Target, a GNAT family acetyltransferase from Caenispirillum: MPGAGTPGPVCLRAVEDVGRAALLAVRVAPHQARFVPDVAATLDEAAAMPEVHLRAVCLANREPPVVVGLLMYALDRDDRAPWIYRLLIDRDHQGKGLGGEALEAAVAELARAYPLRPAVYIGVRPENAEARALYARHGFEPDGRRVDGDIVLRRVVRER

Starting minibinder, 63 residues: MKKITMRIENVGDFEGGLAPRLIRRYVKASDAGDEAEMAESVKALRKLKVKVKRRGDYVEVEL

Here is the predicted structure of the unmutated complex.
């Protein structure tokens, strides 16, 4: 069974461990640019908001690291809940299932970072059908809210 | 064309990544009279090259 076992094909690393140049090489696909700020903008946002955490999405078991994306997350101060603020996969690495793998890694990271919180949240533009389909396949469901034009999606994460 | 005036409930329509969250934080702090949180929110927004000023039920946003 290919892929059976422990870690998936991606892992999350501290941005300090991969270097700024490798992060900035991650490119938003043209059809996604209207929905998602680029990496440079994401780095600026993280620097401005002390509650925000960044992780490089990397191919697993590679040295030096092969950066294929970026995760930004926080315990949202308004919602008091774990939120994925941004999940980017490099345009040249898309179409290979890495978005789903990165999403699962991100959910696991947030569950570990915030062990007392029962759910993880993400926002999505109503017109971003590709992202909505991905999130639905990974257990995110609308919670009935709209925030900043996004449909709010929720995935239950159980402790232990 | 560097200044936008919008009603507070329309801040989410502002294209700016996480800037809408910071603008809402500023407005909430203003409603609560929390000057320290207002200042922190303004400082964060200025790092993103965004200036805000509240005018009643509106905010002026300068890029």
């Amino acid at each position: 069974m290919p892929g059976a076992g422990t870690p998936g094909p991606v892992c999350l690393r501290a941005v300090e461990d991969v270097g700024r140049a490798a992060l900035l090489a991650v490119r938003v696909a043209p059809h996604q640019a209207r929905f998602v700020p680029d990496v440079a903008a994401t780095l600026d946002e993280a620097a401005a908001m002390p509650e925000v955490h960044l992780r490089a999405v990397c191919l697993a078991n590679r040295e030096p690291p092969v950066v294929v994306g970026l995760l930004m997350y926080a315990l949202d101060r308004d919602d008091r809940a774990p939120w994925i603020y941004r999940l980017l996969i490099d345009r040249d690495h898309q179409g290979k299932g890495l978005g789903g793998e990165a999403l699962e890694a991100a959910v696991a990271e947030l569950a570990r970072a915030y062990p007392l919180r029962p759910a993880v949240y993400i926002g999505v533009r109503p017109e971003n059908a590709e992202a909505r389909a991905l999130y639905a396949r990974h257990g995110f469901e609308p919670d009935g809210r709209r925030v900043d034009g996004d449909i709010v999606l929720r995935r239950v994460v159980r402790e232990r | 064309m560097k200044k936008i005036t919008m009603r507070i409930e329309n801040v989410g329509d502002f294209e700016g990544g996480l800037a809408p969250r910071l603008i809402r934080r500023y407005v909430k702090a203003s409603d609560a009279g929390d000057e320290a949180e207002m200042a922190e929110s303004v400082k964060a927004l200025r790092k993103l090259k965004v200036k805000v000023k509240r005018r009643g039920d509106y905010v002026e946003v300068e890029l």

The site combined a nonpolar patch, formed by target M49, M72 and Y85, with a largely acidic border. The binder's first helix placed L18 on the patch and extended R21, R24 and R25 toward the carboxylates of target E51, D76, D78 and D148. Its second helix lay against the target helix bearing D44, E45 and A48.

All structures and changes in binding described here were computed, and none was checked by experiment. Each mutant was made from, and compared with, the best design so far, called the incumbent.

## Mutant 1

L22I/R25W/K28E gave a large predicted loss. In the first helix, L22 had rested against target M49 and R25 had paired with target E51, while K28 grazed target D78. The mutant could not be placed reliably on the target. Removing two positive charges and adding a negative one probably suited the acidic border poorly.

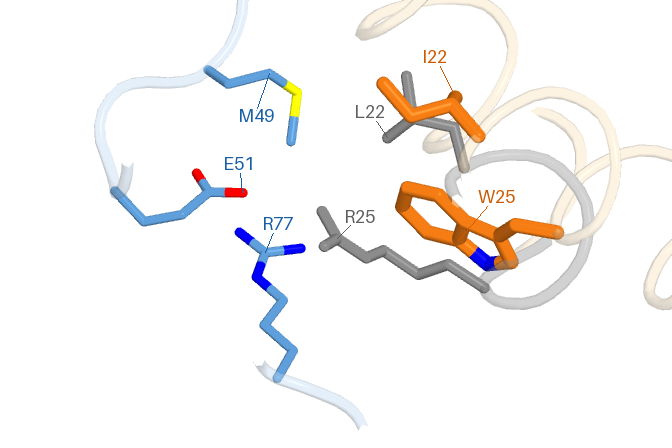
R25W and L22I near target M49, E51 and R77, with old side chains in gray, new ones in orange and target residues in blue. Here and below, any dashes link polar atoms that lie close in one sampled model; only those that persist from model to model count as bonds in the text.

## Mutant 2

With L18V/K28Q/K47R, the predicted loss was large. Binder L18 had nestled among target E45, M49, M72 and Y85, with a backbone hydrogen bond to E45. Valine is shorter and branches next to the backbone, so it may have underfilled that space, although no dependable complex emerged to show this.

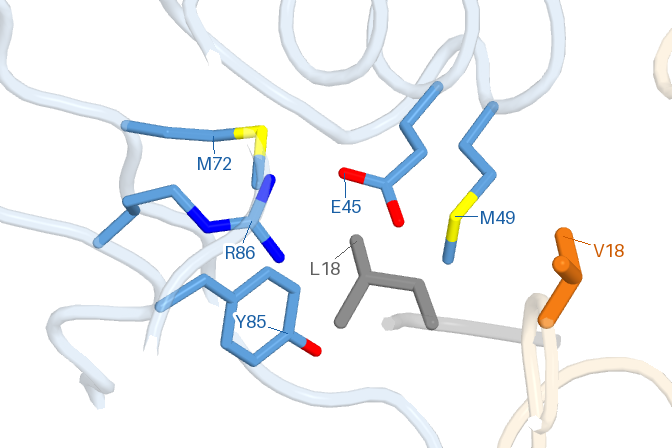
L18V laid onto the earlier pose, among target E45, M49, M72, Y85 and R86.

## Mutant 3

A large predicted loss followed G12K/R21G/L22Y. Binder R21 had formed a salt bridge with target D76 and leaned on target Y85. Glycine can do neither and tends to loosen a helix. The larger side chains at loop position 12 and helix position 22 may also have interfered, but the mutant's placement was too uncertain to tell.

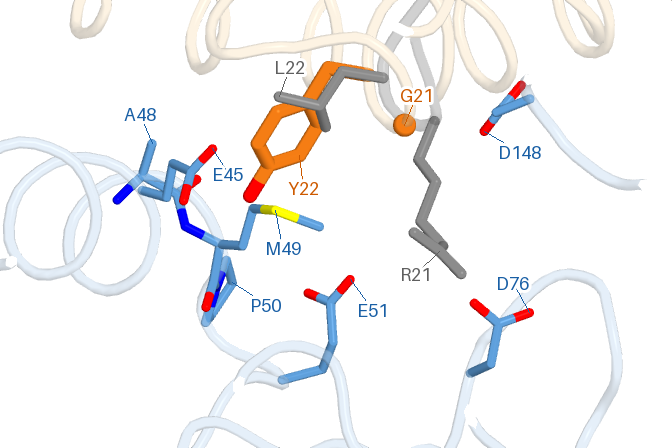
R21G and L22Y laid onto the earlier pose, near target M49, E51, D76 and D148.

## Mutant 4

P20G/R21I/L22N changed three consecutive first-helix residues, at a large predicted loss. P20 had touched target D148, R21 had engaged target D76 and Y85, and L22 had covered target M49. No credible binding arrangement remained, plausibly because a charge pair and its nonpolar surroundings were disturbed together.

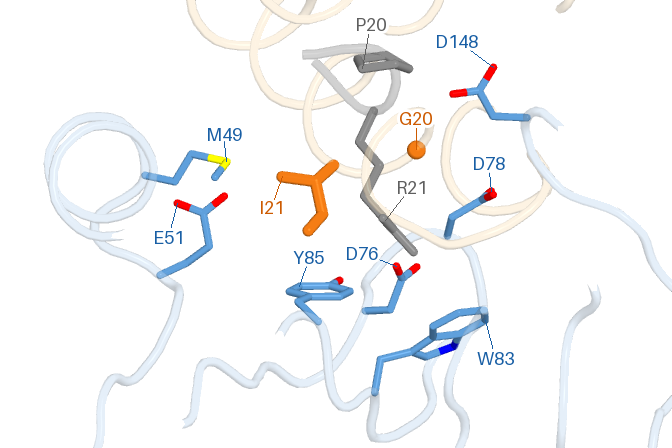
R21I and P20G beside target D76, W83, Y85 and D148.

## Mutant 5

E15H/K47I brought a predicted gain and became the incumbent. Loop position 15 had no lasting target contact before or after, and I47 in the second helix met target A48 just as lysine had. Isoleucine may suit that alanine's methyl group, and losing a glutamate may help near an acidic surface, but the contacts did not reveal which swap mattered.

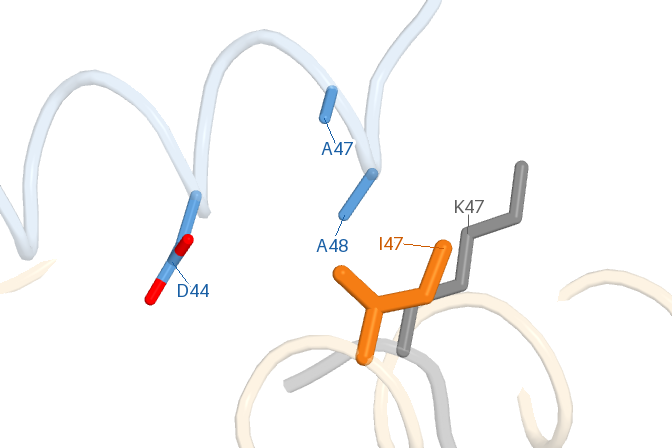
K47I opposite target D44, A47 and A48.

## Mutant 6

For G12H/R24S/R25W, the result was a large predicted loss. The incumbent's R24 and R25 had formed salt bridges with target D148 and E51, respectively, and neither serine nor tryptophan supplies the necessary charge. That probably contributed to the lack of a reliable complex, though histidine also added bulk where G12 had skimmed target D148.

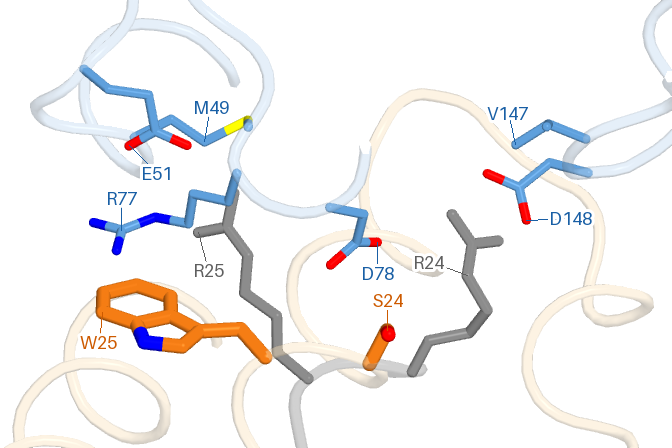
R25W and R24S near target E51, R77, D78 and D148.

## Mutant 7

L18I/L22H/A44M produced a large predicted loss. Three nonpolar contacts were altered at once: L18 on the central patch, L22 on target M49 and A44 on target A48. The mutant's position was unresolved. Isoleucine matches leucine in size but branches differently, so shape may matter at position 18; the polar histidine and long methionine were also plausible causes.

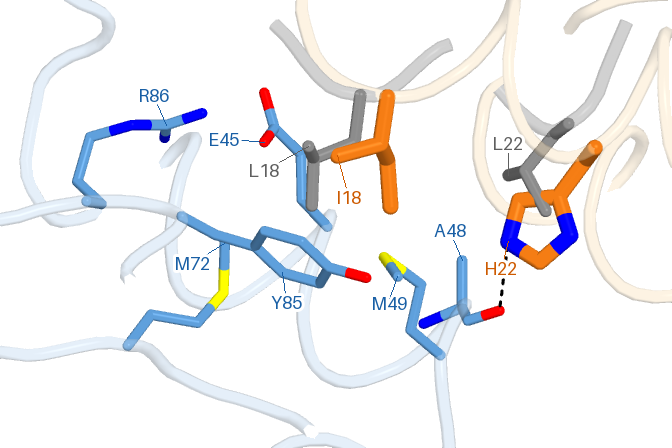
L18I and L22H among target E45, A48, M49, M72 and Y85.

## Mutant 8

The pair L22Y/R24K led to a large predicted loss and no trustworthy fit. Tyrosine may have been too bulky where L22 had met target M49. Lysine kept the charge with which R24 had engaged target D148, but lacks the flat guanidinium group that can offer a carboxylate paired hydrogen bonds. Either swap could have been responsible.

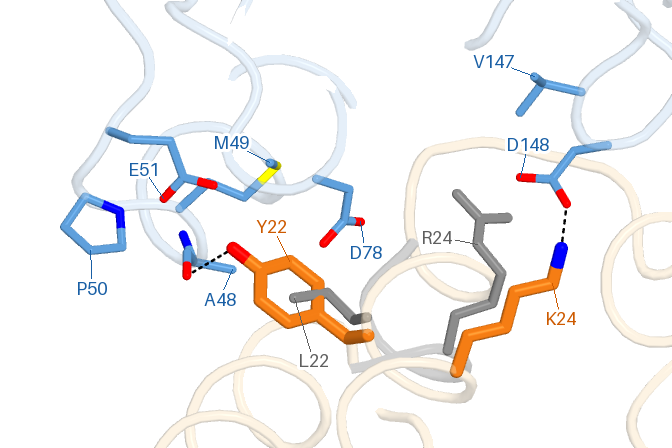
L22Y and R24K near target M49, E51, D78 and D148.

## Mutant 9

H15E/G16N/I47K registered a predicted loss. In the loop, N16 gained a hydrogen bond to the backbone of target R34 and E15 brushed target R125, while K47 stayed against target A48. Both swaps of mutant 5 had been undone, and the new hydrogen bond apparently did not compensate.

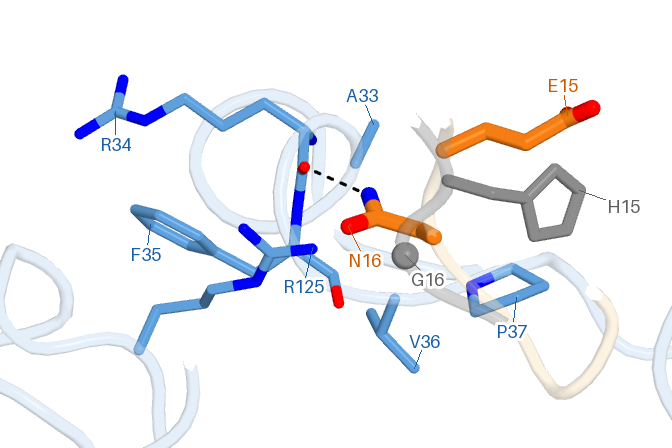
G16N and H15E beside target R34, F35, P37 and R125.

## Mutant 10

The predicted loss from R24G/I47L was large. Binder L47 preserved the contact with target A48, whereas G24 gave up the salt bridge to target D148 and made no lasting contact in its place. This pointed to position 24 as the likelier cause, through lost charge pairing or a more flexible first helix.

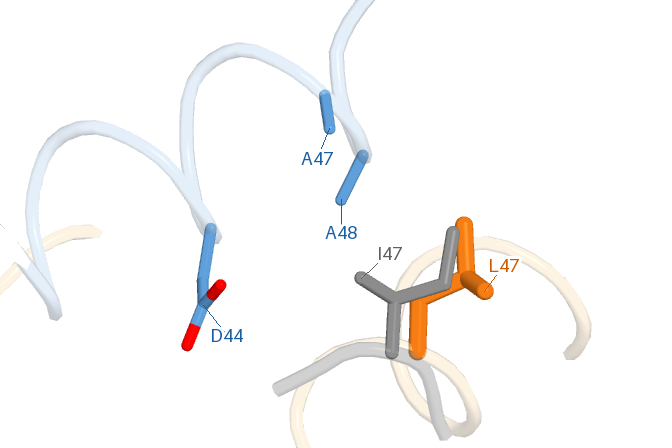
I47L opposite target D44, A47 and A48.

## Mutant 11

R21D/R25W/E37Q incurred a large predicted loss. The original residues had formed salt bridges with target D76, E51 and R77, respectively. All three complementary charges were removed, and aspartate at position 21 would be expected to repel target D76. No convincing complex was obtained.

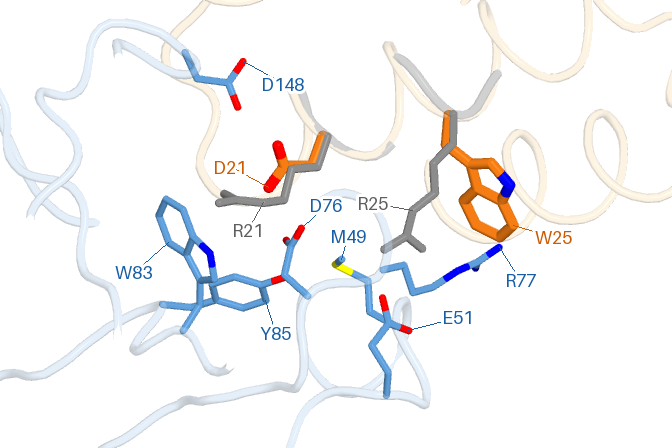
R21D and R25W laid onto the earlier pose, near target E51, D76, R77 and Y85.

## Mutant 12

D13E/G16K/I47K left predicted binding about level, and the incumbent stayed. Where G16 had only grazed the target, K16 lay along target F35, V36 and P37 and hydrogen-bonded to the backbone of target A33. Binder E13 made no lasting contact, and K47 still met target A48. The added loop contacts may have offset the removal of isoleucine, or both changes may have mattered little.

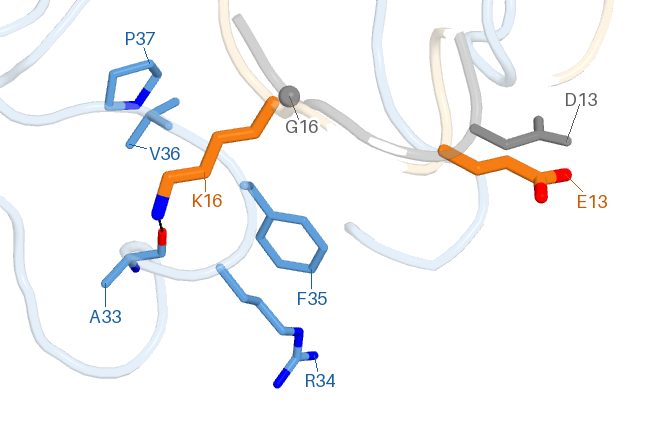
G16K and D13E with the target stretch from A33 to P37.

## Mutant 13

R21I/R25H/L48S ended in a large predicted loss, with the binder's placement uncertain. The first helix gave up the arginines that had paired with target D76 and E51, and histidine, mostly neutral, is a poor substitute. In the second helix, a small polar serine probably could not cover target D44, E45 and A48 as L48 had.

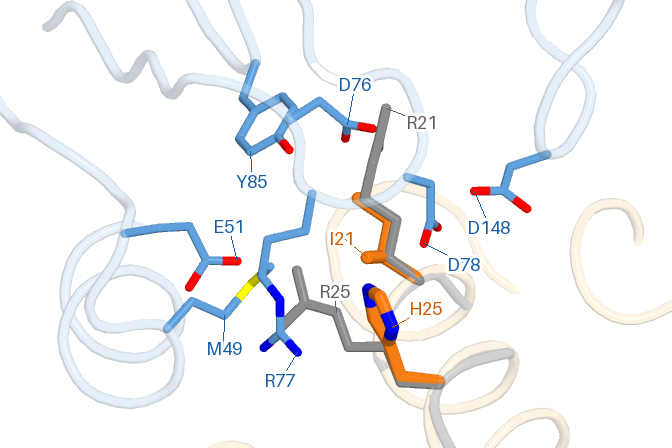
R21I and R25H laid onto the earlier pose, near target E51, D76, R77 and Y85.

## Mutant 14

A predicted loss accompanied G16P/L48F. Binder P16 settled against target R34 and F35, and I47 picked up target D44. F48 kept target E45 and A48 but lost the leucine's contact with D44. The aromatic ring may have fitted the helix surface less well, or proline may have strained the loop.

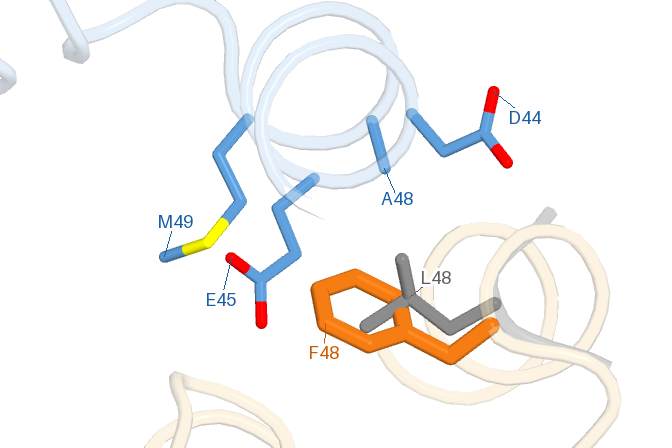
L48F against target D44, E45, A48 and M49.

## Mutant 15

G17N/L18Y, at the start of the first helix, caused a large predicted loss. G17 had lightly touched target P37, E45 and R86, next to the patch occupied by L18. Both swaps added bulk, and tyrosine brought a hydroxyl toward the target's methionines. Crowding was a reasonable inference, though there was no reliable structure to confirm it.

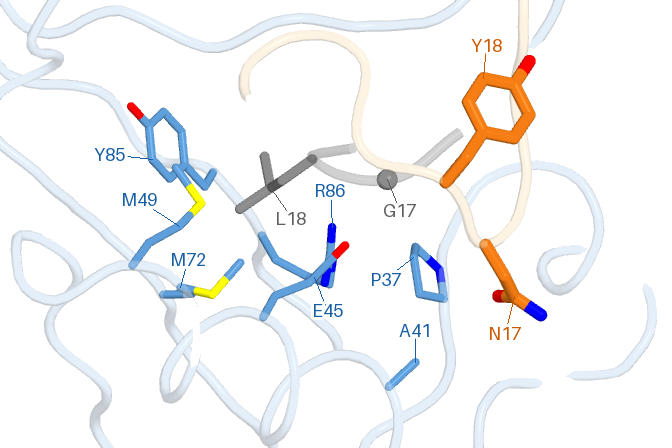
L18Y and G17N laid onto the earlier pose, among target P37, E45, M49, M72, Y85 and R86.

## Mutant 16

F14L/G16R/S41L yielded a predicted gain and was carried forward. Neither L14 in the loop nor L41 in the second helix held a target contact, and R16 merely brushed target E45. Elsewhere, binder H15 gained a hydrogen bond to target R125, and R25 came against target D78 in a salt bridge. The benefit may have been indirect, through a reshaped loop or greater positive charge.

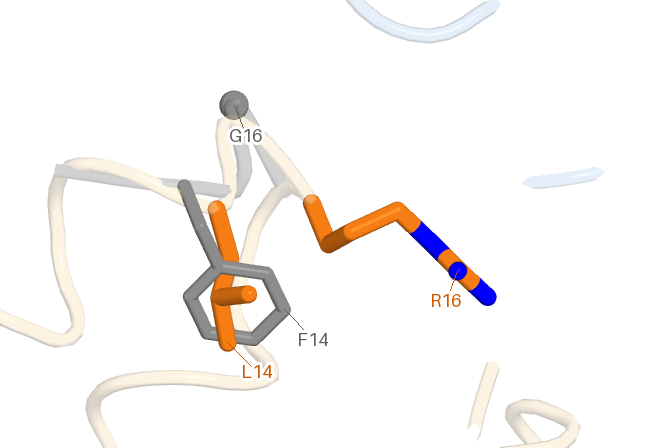
G16R and F14L, with the old binder laid onto the new pose and no target residue near enough to draw.

## Mutant 17

H15N/V50I took over as incumbent with a predicted gain. Binder N15 lost the histidine's hydrogen bond to target R125 and only skimmed that residue and target R34. Loop position 50 had no sustained target contact with either side chain. The contacts did not explain the improvement.

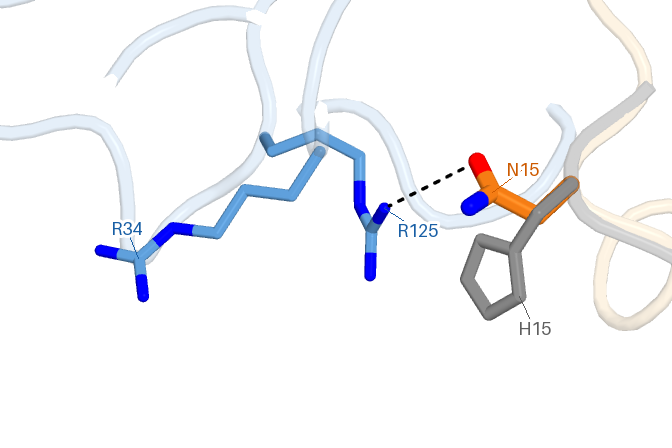
H15N near target R34 and R125.

## Mutant 18

From I23L/K28R/E40K came a predicted gain, and all three swaps were kept. Unlike the lysine before it, R28 in the first helix formed a salt bridge with target D78; positions 23 and 40 still made no lasting contact. Binder R24 also paired with target D78 and R21 reached target M49, while R25 let go of target D76 and D78. Redistributed salt bridges and the added positive charge of K40 may both have helped.

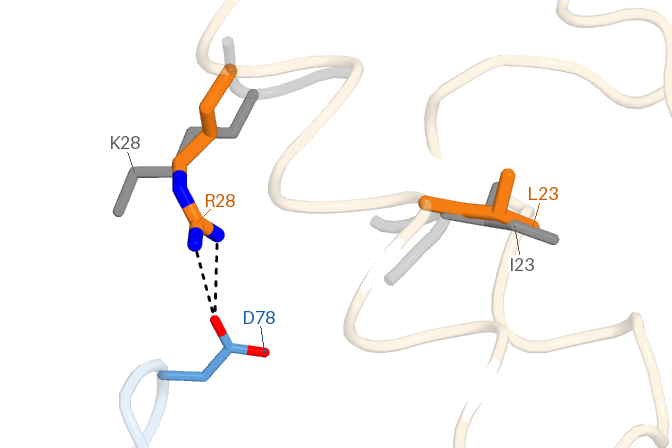
K28R and I23L with target D78.

## Mutant 19

G12E/L18F/A44V showed a large predicted loss and could not be positioned with confidence. Phenylalanine is nonpolar but broader than the leucine that had fitted among target M49, M72 and Y85. Valine also added bulk where binder A44 had faced target A48, and E12 may have been repelled by target D148.

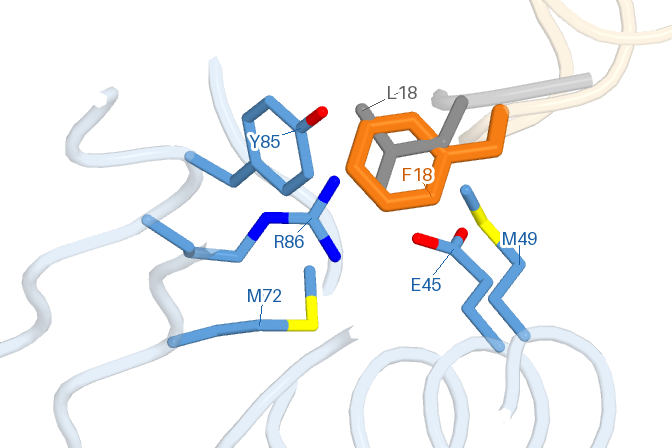
L18F among target E45, M49, M72, Y85 and R86.

## The resulting design

The best design overall was mutant 18: MKKITMRIENVGDLNRGLAPRLLRRYVRASDAGDEAEMAKLVKALRILKIKVKRRGDYVEVEL

It carried F14L/E15N/G16R/I23L/K28R/E40K/S41L/K47I/V50I and showed a large predicted gain over the start, with a confidently modelled interface. In this final model, binder N15 did hydrogen-bond to target R125, I47 spanned target D44, A47 and A48, and binder K49 formed a salt bridge with target D44.

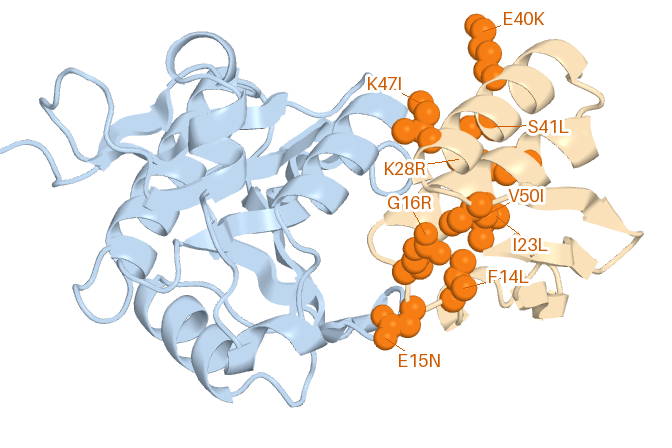
The final complex, with the target in pale blue, the binder in pale orange and side chains that differ from the start as orange spheres.

## What the target wanted

The predictions favored a closely fitted nonpolar center flanked by arginines. Binder L18 occupied the patch of target M49, M72 and Y85, supported by L22 on M49 and by P20 on target D148. Along the same helix, R21 paired with target D76, R24 with D78 and D148, R25 with E51, and R28 with D78. On the second helix, the favored combination was aliphatic: a small A44 and the larger I47 and L48 around target A48.

Every mutant that altered binder L18, R21, L22, R24 or R25 suffered a large predicted loss, and both that altered L48 also lost ground, although no swap was tested alone. The predictions thus argued against reshaping these leucines or stripping positive charge from the first helix, and extra contacts at loop position 16 did not ensure a gain. They favored keeping the center intact and varying its margins, with a more positive binder facing the acidic border.